# Fitting a nanobody to an MpsC domain

A surface that mixes charged and oily side chains poses a chemical problem: a binder must cover the oily ones without stranding the charges away from water. Here that surface spans helices, strands and loops of an MpsC domain-containing protein from Pleurocapsales, and the binder is a nanobody.

Target sequence: MNKKVIRTKEIENLLSQKIRDAYQDRLEHKLDKVSYKLFDHTLVVMLEGITTSPEKVLRNNDRIYLANQVREVIDNVMQSQIQEIIEEVFDIKVVDFLSDTTIDNNLTGAIAIFEFKPNSI

Starting nanobody: QVQLVESGGGLVQPGGSLRLSCAASRSFSPLQSDGWYRQAPGKERESVASHVTPNYTSYADSVKGRFTISRDNAKNTVYLQMNSLKPEDTAVYYCTTVDYRTGEDSWGQGTQVTVSS

Predicted starting complex, target first:
Amino acid sequence: MNKKVIRTKEIENLLSQKIRDAYQDRLEHKLDKVSYKLFDHTLVVMLEGITTSPEKVLRNNDRIYLANQVREVIDNVMQSQIQEIIEEVFDIKVVDFLSDTTIDNNLTGAIAIFEFKPNSI
Amino acid sequence: QVQLVESGGGLVQPGGSLRLSCAASRSFSPLQSDGWYRQAPGKERESVASHVTPNYTSYADSVKGRFTISRDNAKNTVYLQMNSLKPEDTAVYYCTTVDYRTGEDSWGQGTQVTVSS
Repeated sequence: MNKKVIRTKEIENLLSQKIRDAYQDRLEHKLDKVSYKLFDHTLVVMLEGITTSPEKVLRNNDRIYLANQVREVIDNVMQSQIQEIIEEVFDIKVVDFLSDTTIDNNLTGAIAIFEFKPNSI
Repeated sequence: QVQLVESGGGLVQPGGSLRLSCAASRSFSPLQSDGWYRQAPGKERESVASHVTPNYTSYADSVKGRFTISRDNAKNTVYLQMNSLKPEDTAVYYCTTVDYRTGEDSWGQGTQVTVSS
């Protein structure tokens, strides 16, 4: 077993568990997959399987406008939760947070920019 | 590269205690892991304890409740307090870091811990 794989898995498992718990606690919803990529001072998080059962009911019954309003609220609430989780897990302030959802691909993407600490080399 | 120097290993009887120290050449980053691996003769290296992030630690099941990892950021030093030592804890212990941004790791030279009567 590769040492780097183990340590990469530890942080990925930690983030995934925290984010999955937030979706379960707030929405009673189970995500299919959580993945991440960290580079420089940027963390990208990808969430697959984000469409909730009530949203599916609305869309299947042609209540598209209402489903979109529900999605907007969900994204707004969960954006705050994900940002709080990232800041707590890493103990770093997030100075920029961007997220959006593509319903057709059942996917939410989030980008967190960590506060830059000067004077490194 | 971060340079890591371990100390504190030695020979101890079962039930005894040791404290390992790892001095780092640079400050620890919240975007990196630090911790301890060990390798017993004829076995693969295994994670013992780590700071996954500043707020989260991880321990191997075999050492939970007996080992405690800690860090002194002012001294750039990571410690491993090992209590209730057992013969199966006999191994070379390595201080390690992994930078989550690059995947680059750093390893100390290792310090021998031998638990024997």

Numbering is sequential along each chain, without an antibody scheme. All structures and outcomes are predictions, and none has been checked by experiment. Each variant is built on and compared with the reference, the best design so far. Mutations always belong to the binder.

## S33T

Problem: S33 in CDR1 only grazes the target's R7. What does an extra methyl group do here?

Solution: The variant ranks far worse and cannot be placed reliably on the target. Threonine's branch may crowd the loop, but the contacts do not explain the loss.

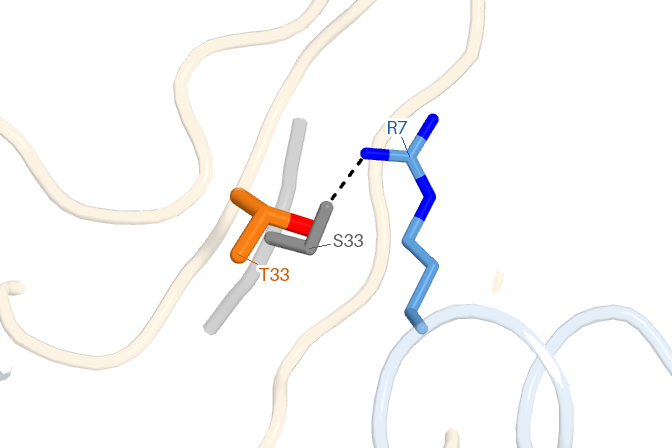
S33T near target R7, with the old side chain gray, the new one orange and target residues blue. Throughout, dashed lines are the polar contacts of just the one model drawn; the text goes by what most predictions agree on, which may be fewer bonds.

## P30L, S33G and V98D

Problem: In CDR1, P30 rests on target I92 and S33 grazes target R7, which V98 in CDR3 also contacts. How do leucine, glycine and aspartate fare together?

Solution: They come out far behind in the prediction, with no dependable pose. Aspartate could in principle pair with R7, but losing proline and adding glycine may loosen CDR1. The effects cannot be separated.

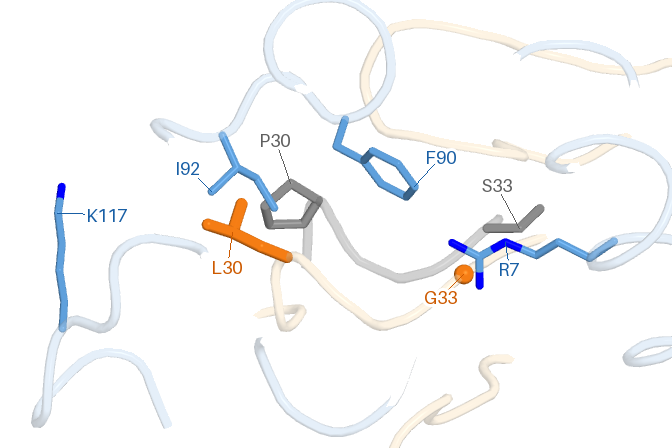
P30L and S33G with target R7, F90, I92 and K117.

## L31F, V52I and G103H

Problem: L31 in CDR1 lies against target L38, F90, I92 and F114. V52 in CDR2 meets target E10 and I11, and the backbone of G103 in CDR3 hydrogen-bonds to target K4. Is there room to enlarge all three?

Solution: The combination is computed to be favorable and becomes the reference. F31 adds target H41 to the old partners, I52 keeps valine's contacts, and H103 retains the backbone bond while reaching target T8. Binder S50 and S58 lose their hydrogen bonds to E10. Fuller packing may explain the gain, though no single mutation can claim it.

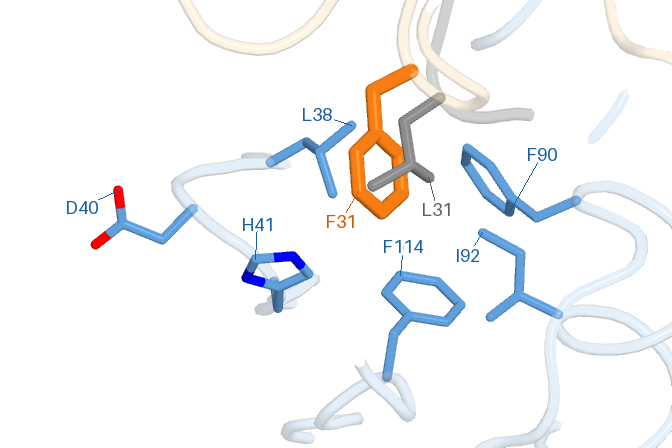
L31F among target L38, D40, H41, F90, I92 and F114.

## T53Q, S58D and Y100W

Problem: In CDR2, T53 touches target V89 and hydrogen-bonds to its backbone, while S58 brushes target E10. Y100 in CDR3 covers target T8 and I11. What follows from glutamine, aspartate and tryptophan?

Solution: A much weaker binder is expected, and its placement is uncertain. Repulsion between D58 and E10 is one possible cause, and crowding by the larger side chains is another.

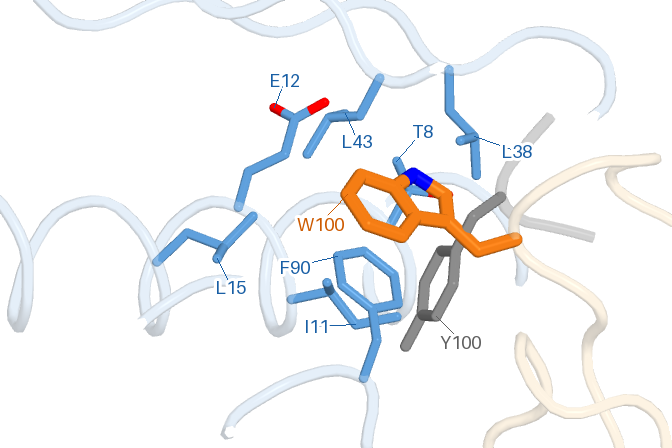
Y100W with nearby target residues, including T8, I11 and L38.

## T53A

Problem: Alanine cannot reproduce the hydrogen bond from T53's hydroxyl to the backbone of target V89. Does that matter?

Solution: The mutation comes out ahead in the prediction and is carried forward. A53 still touches V89, and binder P54 gains contact with target F90, although N55 loses its bond to the target's E88 backbone. A smaller side chain may let CDR2 settle more comfortably against this nonpolar patch.

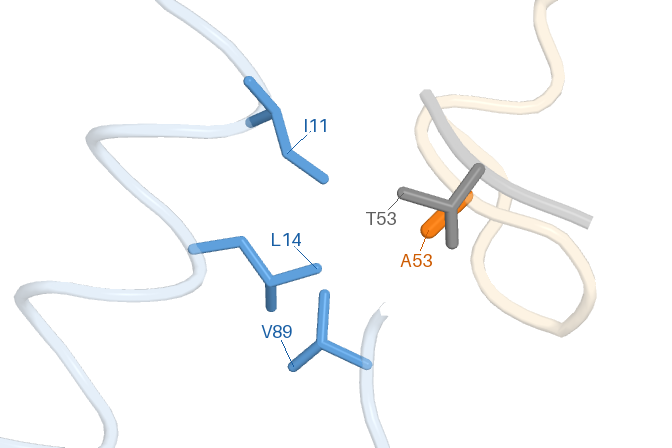
T53A beside target I11, L14 and V89.

## N55R

Problem: N55 in CDR2 now makes only glancing contact with target D91. What does a positive charge bring?

Solution: The variant ranks about level, so the reference stays. R55 forms a salt bridge with D91, but competition from water may cancel the benefit.

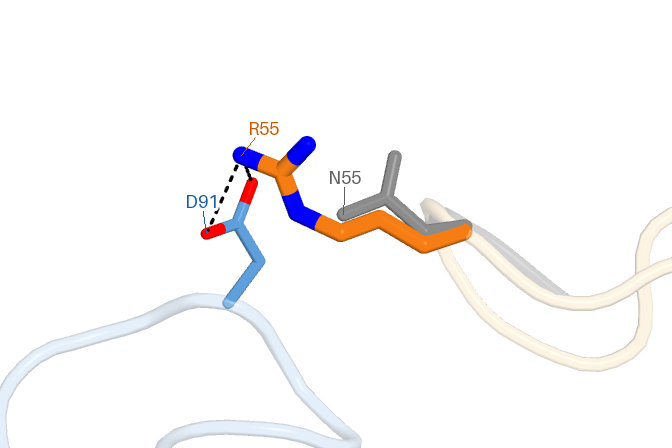
N55R next to target D91.

## R101G

Problem: R101 in CDR3 stretches along target L38, F39 and D40. What happens without its side chain?

Solution: Removal is computed to be unfavorable. G101 keeps only faint contact with L38, while binder Y100 gains a hydrogen bond to target E12. Arginine's long chain probably supplies packing that the new bond cannot replace.

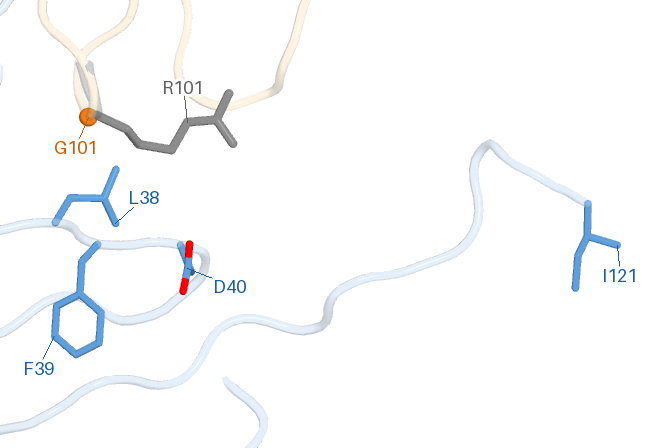
R101G with target L38, F39, D40 and I121.

## Y56E and H103M

Problem: Y56 in CDR2 lies against target L14, K18 and E88, hydrogen-bonding to the last two, and H103 touches target T8. How do glutamate and methionine compare?

Solution: The pair ranks worse. M103 still meets T8, but E56 retains only L14 and makes no salt bridge with K18. Tyrosine may suit this mixed patch better than an acid near E88, though neither mutation is tested alone.

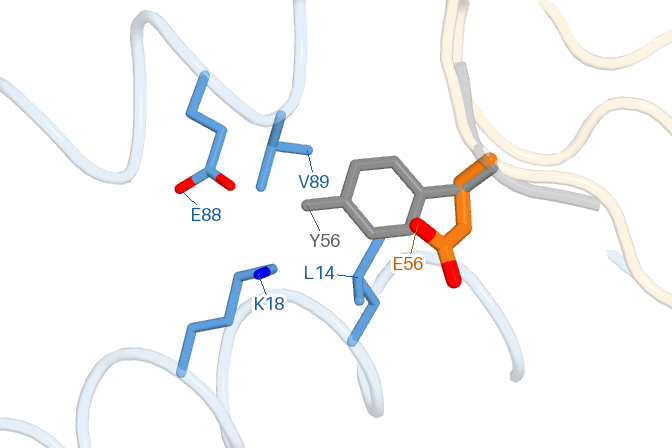
Y56E with target L14, K18, E88 and V89.

## F31V and A53W

Problem: F31 nestles among target L38, H41, F90, I92 and F114, and A53 sits against target V89. Can bulk move from one position to the other?

Solution: This variant falls far behind in the prediction and has no trustworthy pose. Valine may underfill the hydrophobic cluster, tryptophan may crowd V89, or both.

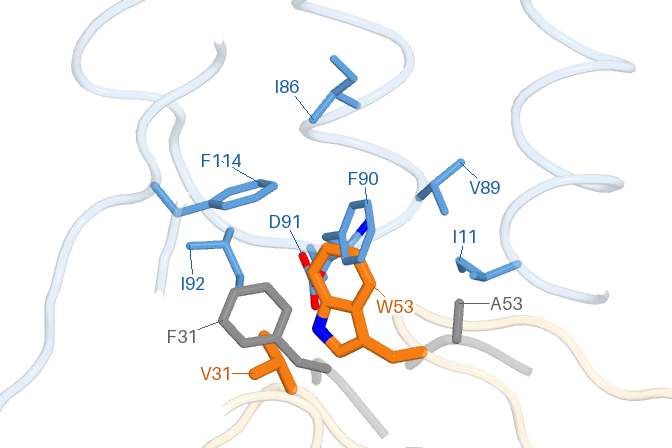
F31V and A53W, laid onto the reference pose, with target residues including V89, F90, I92 and F114.

## D99H

Problem: D99 in CDR3 hardly reaches target T8. How does the design respond to histidine?

Solution: The change is computed to be strongly unfavorable. H99 is just as marginal at T8, binder R101 loses target D40, and Y100 gains target E12. These shifts do not clearly explain so large a drop; aspartate may help shape the loop.

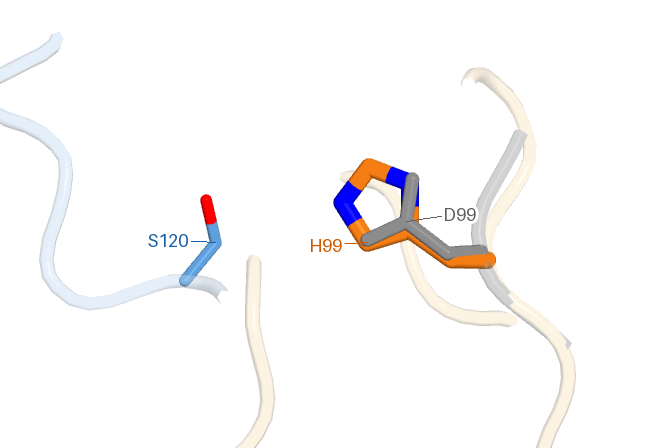
D99H with target S120.

## N55Y, Y100W and R101K

Problem: N55 skims target D91, Y100 covers target T8 and I11, and R101 follows target L38 to D40. What comes of a new aromatic ring alongside two chemically conservative swaps?

Solution: The variant ranks far worse, and the prediction settles on no convincing pose. Both variants containing W100 fare badly, which casts suspicion on its size, but each carries other mutations.

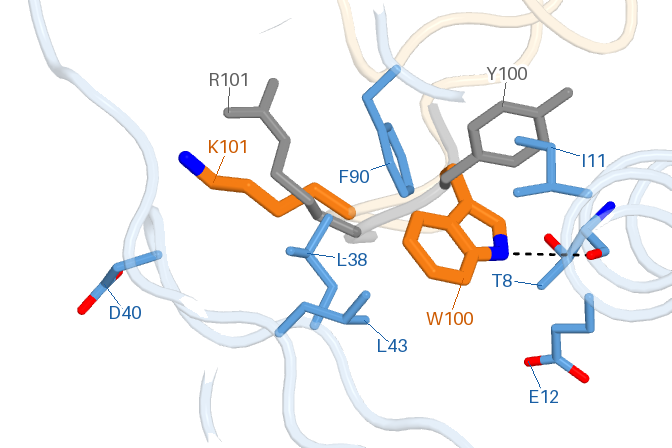
Y100W and R101K with target residues including T8, I11, L38 and D40.

## N55R and V98L

Problem: N55 lightly touches target D91, while V98 rests against target R7 and T8. How does arginine at 55 fare when paired with leucine at 98?

Solution: This design is expected to be a stronger binder and becomes the reference. R55 forms its salt bridge with D91, and L98 keeps valine's partners. Binder H103 and D105 gain a backbone hydrogen bond and a salt bridge, respectively, with target K4, and the backbone of framework R45 bonds to target K3. Since N55R alone is neutral, leucine appears to make the difference, at least alongside R55, perhaps by seating CDR3 better on the helix.

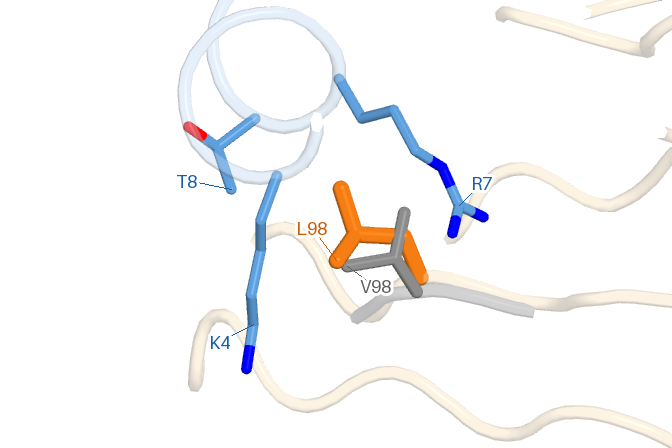
V98L against target K4, R7 and T8.

## A53T, R55N and H103G

Problem: A53 touches target V89, R55 pairs with target D91, and H103 meets target K4 and T8. What if all three return to their starting identities?

Solution: The reversal comes out far behind in the prediction. Hydrogen bonds to the target's V89 and E88 backbones return, but the D91 salt bridge goes, G103 merely brushes K4, and binder P54 loses target F90 and D91. The restored bonds apparently cannot make up for these losses.

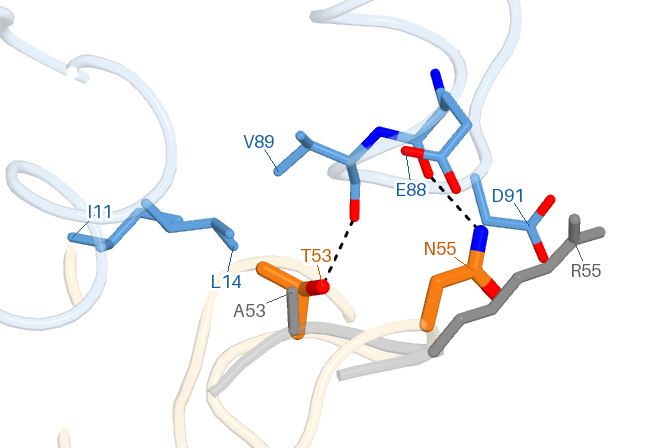
A53T and R55N with target I11, L14, E88, V89 and D91.

## F28G, P30A and I52V

Problem: F28 in CDR1 has no consistent target partner, P30 touches target I92, and I52 meets target E10 and I11. Can all three be trimmed?

Solution: Trimming is computed to be highly unfavorable and leaves the pose unresolved. F28 and P30 may support CDR1's shape, but I52V could also contribute.

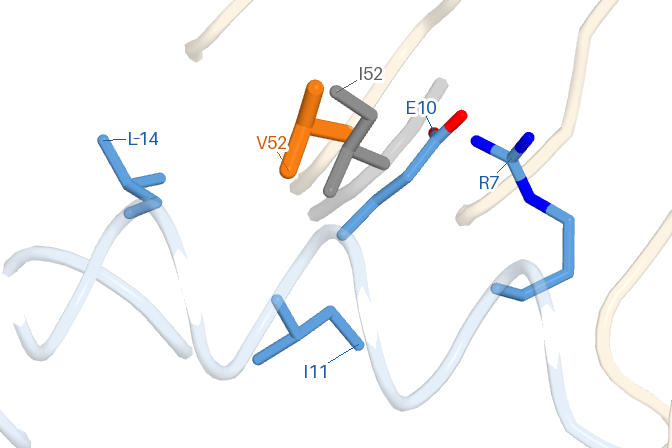
I52V with target R7, E10, I11 and L14.

## R55N, L98A and H103G

Problem: R55 pairs with target D91, L98 lies on target R7 and T8, and H103 contacts target K4 and T8. What do smaller residues do here?

Solution: The variant is expected to bind much more weakly, and its pose shifts. N55 only skims D91, A98 moves to target V5, and G103 has no lasting contact. Together the changes probably loosen the hold on the target's first helix.

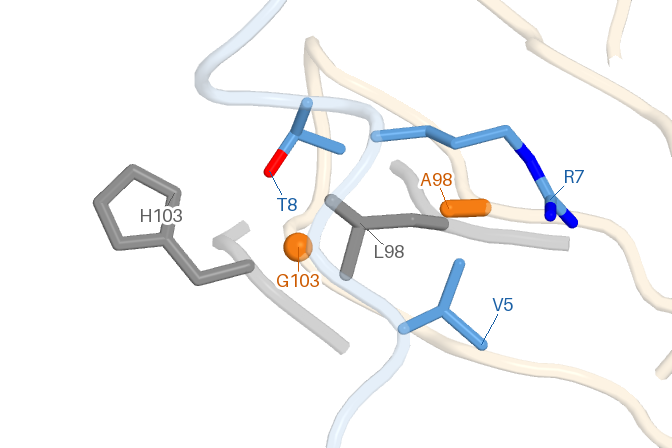
L98A and H103G with target V5, R7 and T8.

## P30F, I52V and P54F

Problem: P30 touches target I92, I52 meets target E10 and I11, and P54 in CDR2 rests on target F90 and D91. How do two phenylalanines and a valine compare?

Solution: The variant ranks far worse. F30 additionally reaches target N119 and S120, and V52 keeps the same partners, but F54 loses F90 and binder H103 loses target K4 and T8. The prolines may hold the loops in useful shapes, though the blame cannot be assigned.

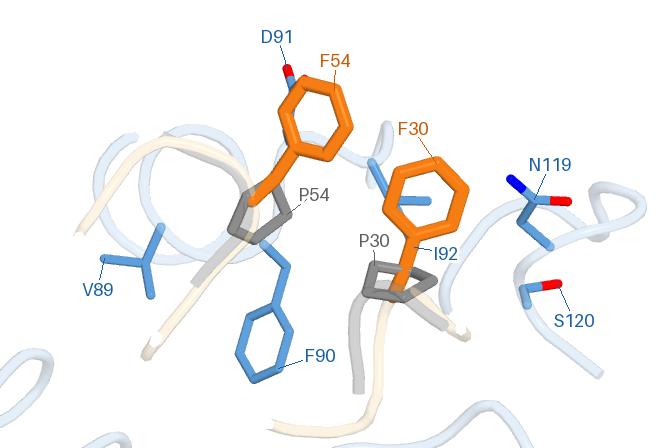
P30F and P54F with target V89, F90, D91, I92, N119 and S120.

## What the predictions favor

The best design carries L31F, V52I, T53A, N55R, V98L and G103H. It ranks far better than the start, and its interface is predicted with confidence.

Final nanobody: QVQLVESGGGLVQPGGSLRLSCAASRSFSPFQSDGWYRQAPGKERESVASHIAPRYTSYADSVKGRFTISRDNAKNTVYLQMNSLKPEDTAVYYCTTLDYRTHEDSWGQGTQVTVSS

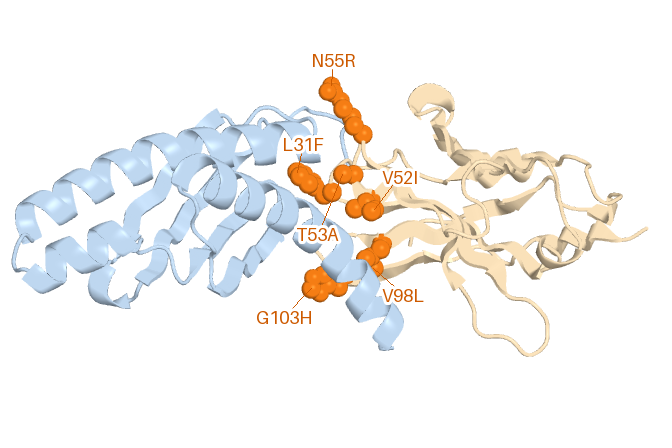
The final complex, with the target pale blue, the binder pale orange and side chains that differ from the start as orange spheres.

The predictions favor nonpolar packing bordered by polar partners. Binder F31 sits in the target's L38, F90, I92 and F114 cluster, with I52 against I11 and a small alanine at 53 beside V89. Y56 offers both a ring and a hydroxyl to target L14, K18 and E88. In CDR3, L98, Y100 and H103 cover the target helix from K4 to I11, while the long R101 follows L38 to D40. Binder D105 and R55 pair with target K4 and D91, although the R55 bridge brings no predicted gain alone.

The clearest changes to avoid are S33T, D99H and R101G, each computed to be unfavorable on its own, even though S33 and D99 make little contact when mutated. Replacing the prolines at 30 and 54, shrinking 31 or 98, and putting tryptophan at 53 or 100 also look risky, but that evidence comes only from combined mutations.